# An antibody Fv against a DUF1830 protein

## The starting interface

The starting design is an antibody Fv that uses both its heavy chain (HC) and its light chain (LC) to grip a DUF1830 domain-containing protein from an unclassified Leptolyngbyaceae. Nothing here rests on measurement: all structures and effects are predicted.

Target: MVIERITCYYANTSSQIQVIRIANVTDWYFERILFPGQRLMFEAPAEAQLEIYANAALINEILCGQLEVRSPETVASPLA

Starting design: VH: EVQLVESGGGLVQPGGSLRLSCAASGFDSDSKWMHWVRQAPGKGLEWVASINQITGRTYYADSVKGRFTISADTSKNTAYLQMNSLRAEDTAVYYCARDHKRAGFEYWGQGTLVTVSS VL: DIQMTQSPSSLSASVGDRVTITCRASQSIGNALAWYQQKPGKAPKLLIYSTDRLQSGVPSRFSGSRSGTDFTLTISSLQPEDFATYYCQQTYSVKPTFGQGTKVEIK

Folding the sequences together gives this model.
């Protein structure tokens, strides 16, 4: 089955190292380490929940649909 | 038809306990989260507690942590809020709520009043 | 915790006016912001989720927008039934905090 994917944006705005992962989507493997200030764009299903860990403790669960990168409808150009 | 109905509110003395229930009907289980939100008379909305029914993880506002316990019985489509060591500042209308896809609280009950007074 | 600061605390407007309510998050929350309407004696009603997505059954005169951490609810032409208190809520964290509310009174 083809899972629709969106482009997501997440930034570690804390002073701690974070591990972010997705564990609620079958056969979808995603885990990254983010240092303070580090930002990431990634693909995920909109229904995926992004788990955020700091110091080995879960500190947040975020719906990936709410992290979707949005662009102006009238201009289709990449931005730096 | 989706409905949430709270019950268990009432008058209680400080230090007492109450257990609120939130009975759900008509859900297709698209959302796995249940929430309690309270509103003191004449005041704004305050998030109280949440449970992720898939993982069993629970989350609490600092003002209630250690005194309140959220739980759920998925076989009965019911969430509970056990409130212990009640204080006058806990006086509020308590709403249960359920989100759709964790983007906002789409469904709310009618609220149940809890009054903590001597 | 993420603080949500609403302004104004209250406003008065006439039927047909354009009304704008703002909400500022204390940190980045992406698009994870919802707006609610609450009438006296009633439970809140979800108007907008994910910044600008209109909930089913909500009139199109309601809209939402974002600039950075500043979020705006707009009522394009205020109607008598829009007398209510409006709340924003961040849905970014596991502690989904609300703004303090904005009371809209009809002149």
């Amino acid at each position: 089955m083809v899972i629709e994917r969106i482009t997501c944006y997440y930034a570690n705005t804390s002073s701690q190292i974070q591990v972010i992962r997705i564990a609620n989507v079958t056969d979808w493997y995603f885990e990254r380490i983010l240092f303070p200030g580090q930002r990431l764009m990634f693909e995920a299903p909109a229904e995926a929940q992004l788990e955020i860990y700091a110091n080995a403790a879960l500190i947040n669960e975020i719906l990936c649909g709410q992290l979707e990168v949005r662009s102006p409808e009238t201009v289709a150009s990449p931005l730096a | 038809e989706v409905q949430l109905v709270e019950s268990g509110g009432g008058l209680v003395q400080p230090g007492g306990s109450l257990r609120l229930s939130c009975a759900a009907s008509g859900f297709d289980s698209d959302s796995k989260w249940m929430h309690w939100v309270r509103q003191a008379p004449g005041k704004g909305l305050e998030w109280v507690a949440s449970i992720n029914q898939i993982t069993g993880r629970t989350y609490y506002a600092d003002s209630v942590k250690g005194r309140f316990t959220i739980s759920a019985d998925t076989s009965k489509n019911t969430a509970y809020l056990q409130m212990n060591s009640l204080r006058a500042e806990d006086t509020a209308v308590y709403y249960c709520a359920r989100d759709h896809k964790r983007a906002g609280f789409e469904y709310w009950g009618q609220g149940t009043l809890v009054t903590v007074s001597s | 915790d993420i603080q949500m600061t609403q302004s104004p605390s209250s406003l008065s407007a006439s039927v047909g006016d354009r009304v704008t309510i703002t909400c500022r998050a204390s940190q980045s929350i992406g698009n994870a912001l919802a707006w609610y309407q609450q009438k006296p004696g009633k439970a809140p009603k979800l108007l907008i989720y994910s910044t600008d997505r209109l909930q089913s059954g909500v009139p199109s005169r309601f809209s939402g927008s974002r600039s950075g951490t500043d979020f705006t609810l707009t009522i394009s032409s205020l109607q008598p039934e829009d007398f209510a208190t409006y709340y924003c809520q961040q849905t970014y964290s596991v502690k989904p905090t609300f703004g303090q509310g904005t009371k809209v009174e009809i002149k």

Numbering runs sequentially along each chain, without an antibody scheme. Binder residues carry HC or LC, and all others belong to the target.

The HC gathers around E61, on a target strand, through HC W33, N52, R57, Y59 and R102. CDR-L3 hydrogen-bonds through its backbone to neighbouring N60, while the other LC loops reach Q66, in a short helix, and the loop residues E68 and R70. Each round mutates the best design so far, called the incumbent.

## The loops around N60 and E61

Round 1 makes LC S93N in CDR-L3, where the serine only grazes N60. The binder is predicted to hold the target about as tightly, so the incumbent stays. The asparagine brushes N60 and E61, LC Y92 loses its backbone bond to N60, and HC R102 gains contact with L63. These small changes may cancel.

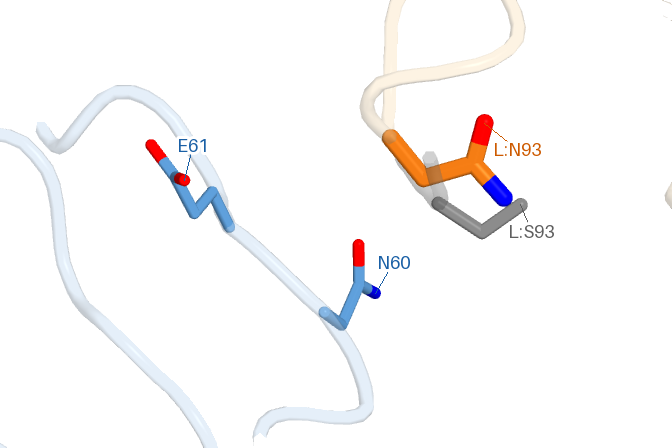
LC S93N beside N60 and E61, with the old side chain gray, the new one orange and target residues blue, as in all close-ups. In every panel, a dashed line is a polar contact in that particular model; the discussion ignores those that don't recur across predictions.

Round 2 pairs HC R102G with LC Y92N. The CDR-H3 arginine hydrogen-bonds to the backbone of E61, and the tyrosine lies against I62 while its backbone bonds to N60. With both mutations applied, predicted binding weakens greatly, and the pair is dropped. No reliable pose emerges, so these changes alone cannot show which loss matters.

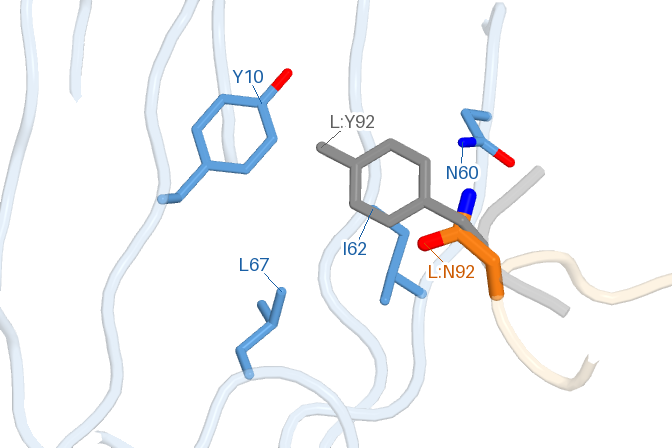
LC Y92N with Y10, N60, I62 and L67.

Round 3 tests HC R102G alone, again removing the side chain that reaches E61. Computed affinity hardly moves, and the incumbent stays. The pose shifts, and the glycine backbone bonds to Q66. The arginine thus seems dispensable here, which points to LC Y92N in round 2, alone or in combination. Asparagine probably covers hydrophobic I62 poorly.

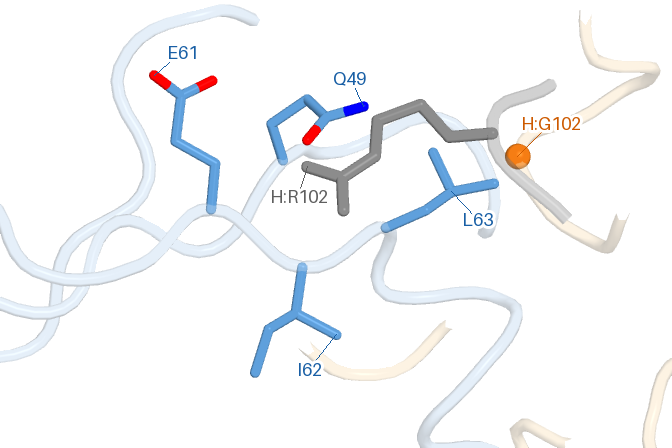
HC R102G with Q49, E61, I62 and L63.

Round 4 combines HC R57A with HC A103G. The CDR-H2 arginine forms salt bridges with E51 and E61 and rests on L58, while the CDR-H3 alanine skims Q66. Predicted affinity is compromised, and neither mutation is kept. The pose is uncertain. Losing a positive charge between the glutamates is a plausible cause, though it is not isolated.

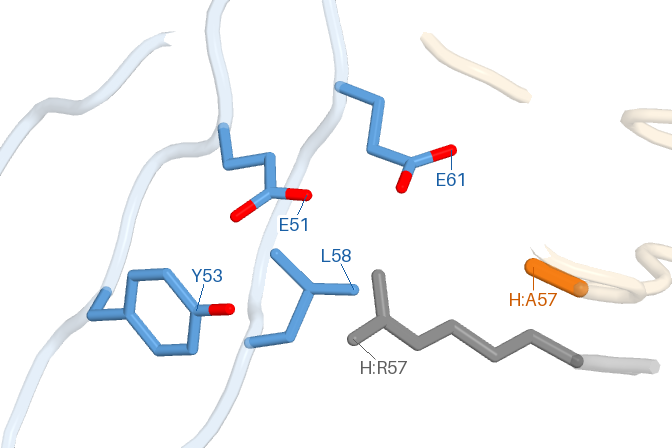
HC R57A with E51, Y53, L58 and E61.

## CDR-H1, CDR-L1 and their neighbours

Round 5 introduces HC K32Y and LC S28F, at positions with no steady target contact. The prediction is an improvement, and this design becomes the incumbent. The phenylalanine settles against Y9 and P78, while the tyrosine still makes no lasting contact. Added nonpolar packing is the likelier explanation, but neither mutation is tested alone.

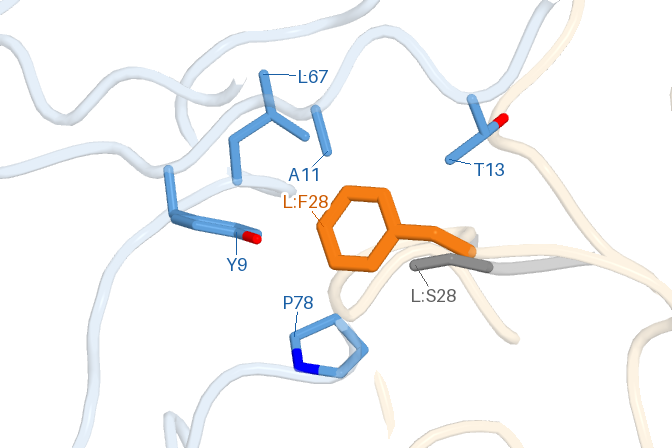
LC S28F with Y9, A11, T13, L67 and P78.

Round 6 makes HC W33R in CDR-H1, replacing a ring that leans on E61. This probably leaves the modelled binder holding less tightly, and the incumbent stays. The arginine hydrogen-bonds to Q49 rather than pairing with E61, and a backbone bond that HC R102 makes to Q66 in the incumbent disappears. In this setting, the new bond apparently fails to repay the losses.

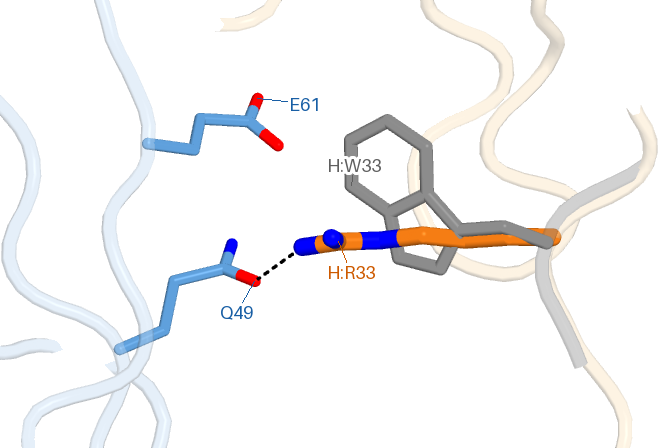
HC W33R with Q49 and E61.

Round 7 joins LC G30R to LC S50A. The CDR-L1 glycine lightly touches Q66, and the CDR-L2 serine bonds to R70 through its backbone. Binding is expected to weaken sharply, and both are discarded. No trustworthy pose is available to explain this. Alanine could keep a backbone bond, whereas an added arginine might crowd the site or repel R70.

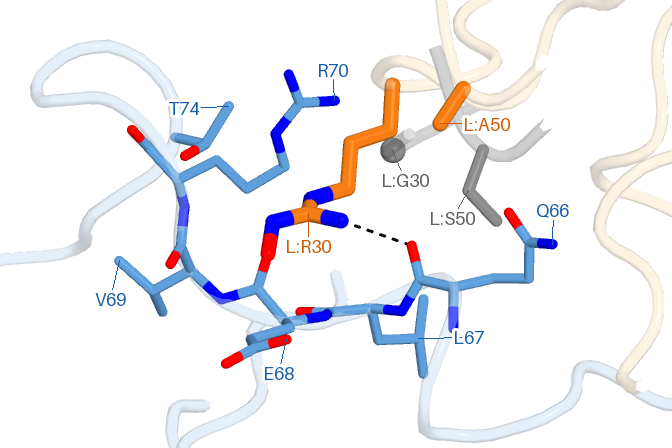
LC G30R and LC S50A with Q66, L67, E68, V69, R70 and T74.

Round 8 combines HC W33R with HC A103G, changing the ring on E61 and the methyl group near Q66. Predicted affinity moves upward, and both enter the incumbent. The pose shifts, and HC R33 now lies against L63, with HC G103 just brushing L63 and Q66. HC Y32 meets E47, HC I54 meets N24, and HC N52 bonds to Q49. LC F28 leaves Y9, and the backbone bonds from HC R102 and LC N31 to Q66 go.

Since HC W33R alone lowers predicted affinity, the glycine makes the difference in this background. It may supply the room or flexibility needed for the new seating.

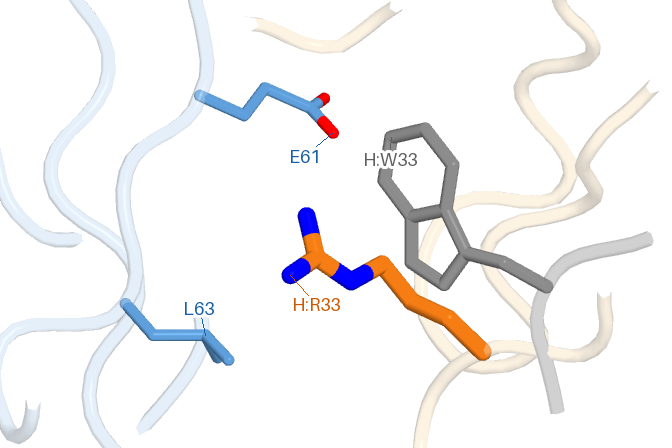
HC W33R with E61 and L63.

## CDR-H3, CDR-H2 and the charged contacts

Round 9 makes HC K101R and HC G103Q. The lysine now forms a salt bridge with E4 and lies along A46 and E47, while the glycine sits lightly by L63 and Q66. Predicted affinity is severely compromised, and the incumbent stays. The arginine merely grazes L63, and the glutamine gains no firm contact. The pose shifts, restoring earlier LC contacts but losing those of HC Y32 with E47, HC R33 with L63 and HC N52 with Q49. Either larger side chain could be unseating the HC.

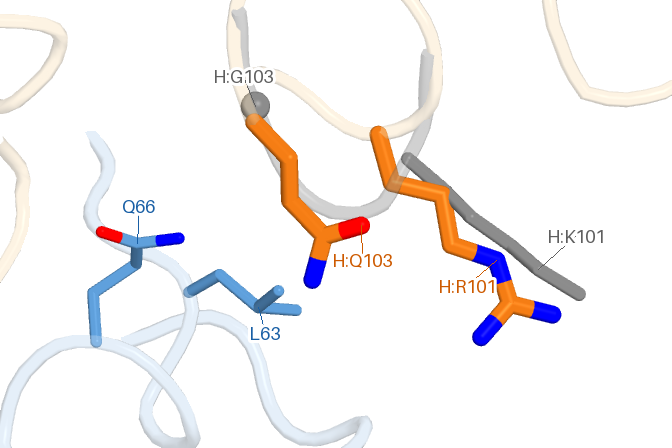
HC K101R and HC G103Q with L63 and Q66, the old binder laid onto the new pose.

Round 10 brings HC R57L and HC R102Q. The first arginine bridges E51 and E61 and rests on L58; the second now bridges E4 and E68 and touches G65. The prediction is a steep decline, so neither is kept. Leucine only skims L58 and E61, and glutamine retains just the G65 contact. HC K101 also loses E4, and HC R33 and I54 lose their packing. Neutral side chains probably suit these acidic patches poorly, though the blame cannot be divided.

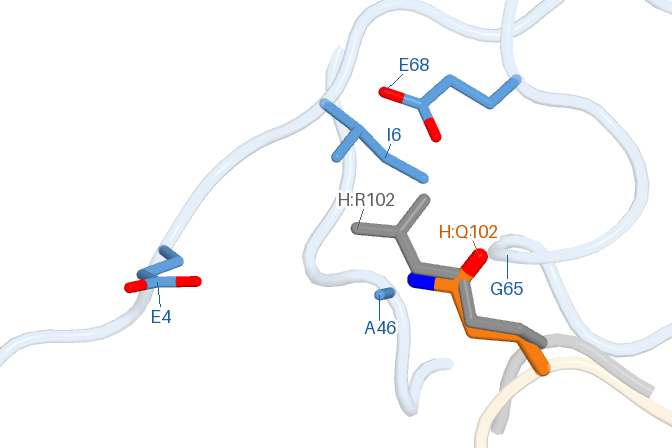
HC R102Q with E4, I6, A46, G65 and E68.

Round 11 makes HC Y59K in CDR-H2, where tyrosine both lies against E61 and hydrogen-bonds to it. The binder is predicted to hold less tightly, and the tyrosine stays. Lysine finds no steady partner, and HC R33 loses L63. A rigid ring presumably positions its polar group better than a flexible chain does, even one of complementary charge.

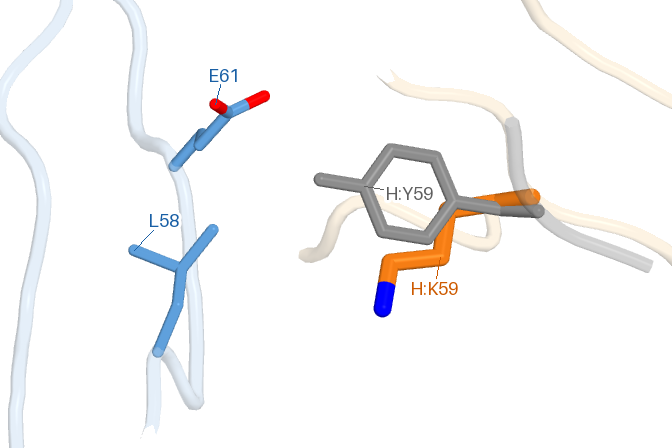
HC Y59K with L58 and E61.

Round 12 pairs HC G103I with LC D52L. The glycine is marginally in touch with L63 and Q66, and the CDR-L2 aspartate forms a salt bridge with R70. Modelled binding weakens greatly, and the pair is dropped. Without a dependable pose, both remain suspects: isoleucine may crowd CDR-H3, and leucine cannot balance the charge of R70.

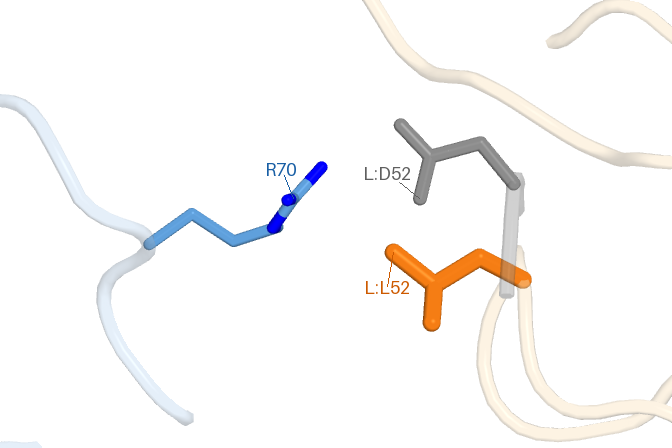
LC D52L with R70.

Round 13 combines HC R102I with LC S93N, replacing the arginine on E4, E68 and G65 and the serine near N60. Computed affinity falls a long way, and the incumbent stays. Isoleucine only brushes A46, L63 and Q66, and asparagine brushes N60 and E61. HC K101 loses E4 and A46, and HC R33 loses L63. Because LC S93N is neutral in round 1, the arginine's removal is the likelier cause. Dispensable in the starting pose, it seems important once it pairs with glutamates.

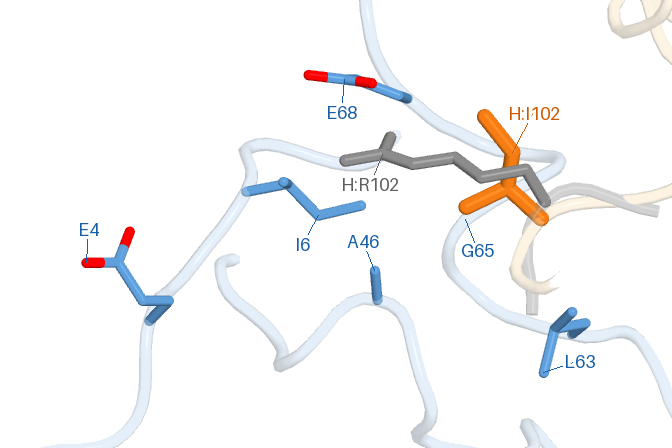
HC R102I with E4, I6, A46, L63, G65 and E68.

## CDR-L1 and CDR-L3

Round 14 makes LC G30Q, at a glycine that now has no steady contact. Predicted affinity improves, and the mutation joins the incumbent. Glutamine hydrogen-bonds to the backbone of Y9 and rests against L67. It probably offers useful reach and a polar tip without the charge of the arginine tried in round 7, although that round has another pose and a second mutation.

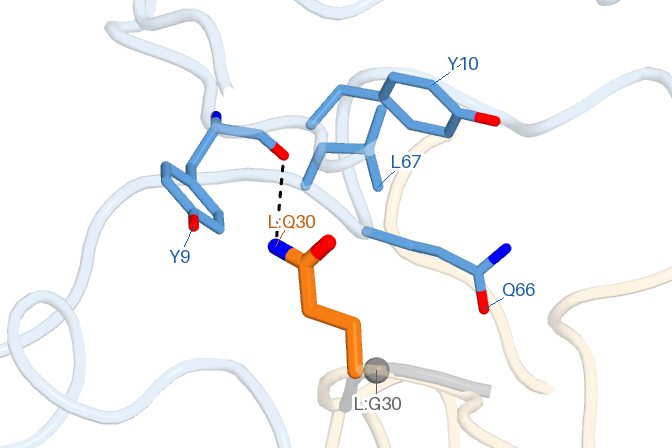
LC G30Q with Y9, Y10, Q66 and L67.

Round 15 makes LC V94I. The valine bonds to N60 through its backbone and nestles against N60 and E61. The prediction shows no real departure from the incumbent, which stays. Isoleucine keeps the same contacts, so its extra carbon apparently adds little.

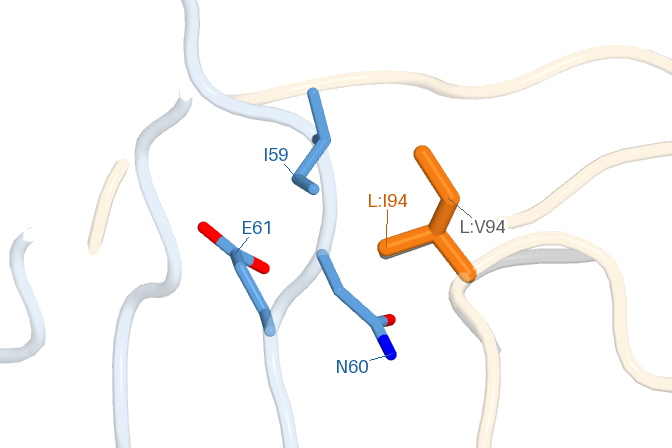
LC V94I with I59, N60 and E61.

Round 16 pairs LC F28W with LC Y92E. The phenylalanine now rests on T13, and the tyrosine covers I62 and bonds through its backbone to N60. The binder is predicted to hold less tightly, and both are dropped. Tryptophan keeps T13, while glutamate keeps the tyrosine's contacts and adds a hydrogen bond to N60. LC Q30 trades the Y9 backbone for that of A11 and touches Y10. The contacts do not explain the decline, though placing a charge against I62 may be costly.

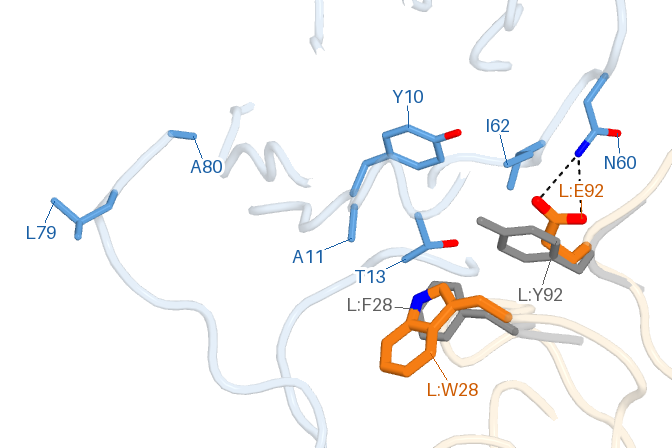
LC Y92E and LC F28W with Y10, A11, T13, N60, I62, L79 and A80.

## The whole interface

The best design comes from round 14 and carries HC K32Y, W33R and A103G with LC S28F and G30Q. It is predicted to bind far better than the start, with a confidently modelled interface.

Final design: VH: EVQLVESGGGLVQPGGSLRLSCAASGFDSDSYRMHWVRQAPGKGLEWVASINQITGRTYYADSVKGRFTISADTSKNTAYLQMNSLRAEDTAVYYCARDHKRGGFEYWGQGTLVTVSS VL: DIQMTQSPSSLSASVGDRVTITCRASQFIQNALAWYQQKPGKAPKLLIYSTDRLQSGVPSRFSGSRSGTDFTLTISSLQPEDFATYYCQQTYSVKPTFGQGTKVEIK

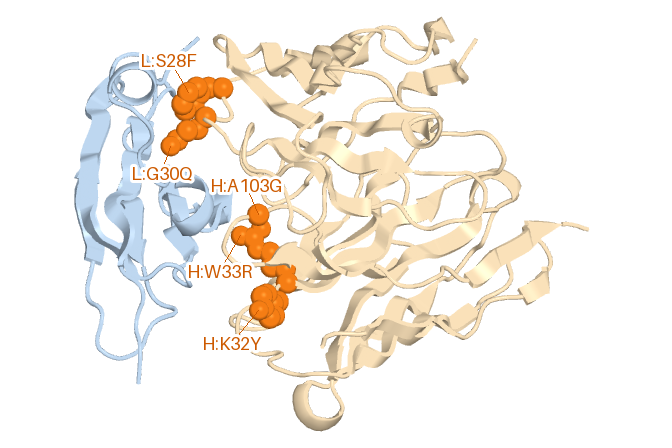
The final complex, with the target pale blue, the binder pale orange and side chains that differ from the start as orange spheres.

The predictions favor positive side chains facing the target's acidic patches: HC R57 at E51 and E61, HC K101 at E4, and HC R102 at E4 and E68. They also favor tyrosine at HC 59 against E61, and arginine at HC 33 against L63 when paired with glycine at HC 103.

On the LC, the favored pattern is an aromatic ring at 28, glutamine at 30 reaching the Y9 backbone, aspartate at 52 opposite R70, and tyrosine at 92 over I62. CDR-L3 holds N60 through its backbone, with valine or isoleucine serving at LC 94.

The changes to avoid, though mostly tested in pairs, are neutralizing the salt bridges, adding bulk at HC 103, and replacing the HC 59 or LC 92 rings with charged or small polar side chains. Each preference depends on the pose, so a mutation deserves a fresh look whenever the binder reseats.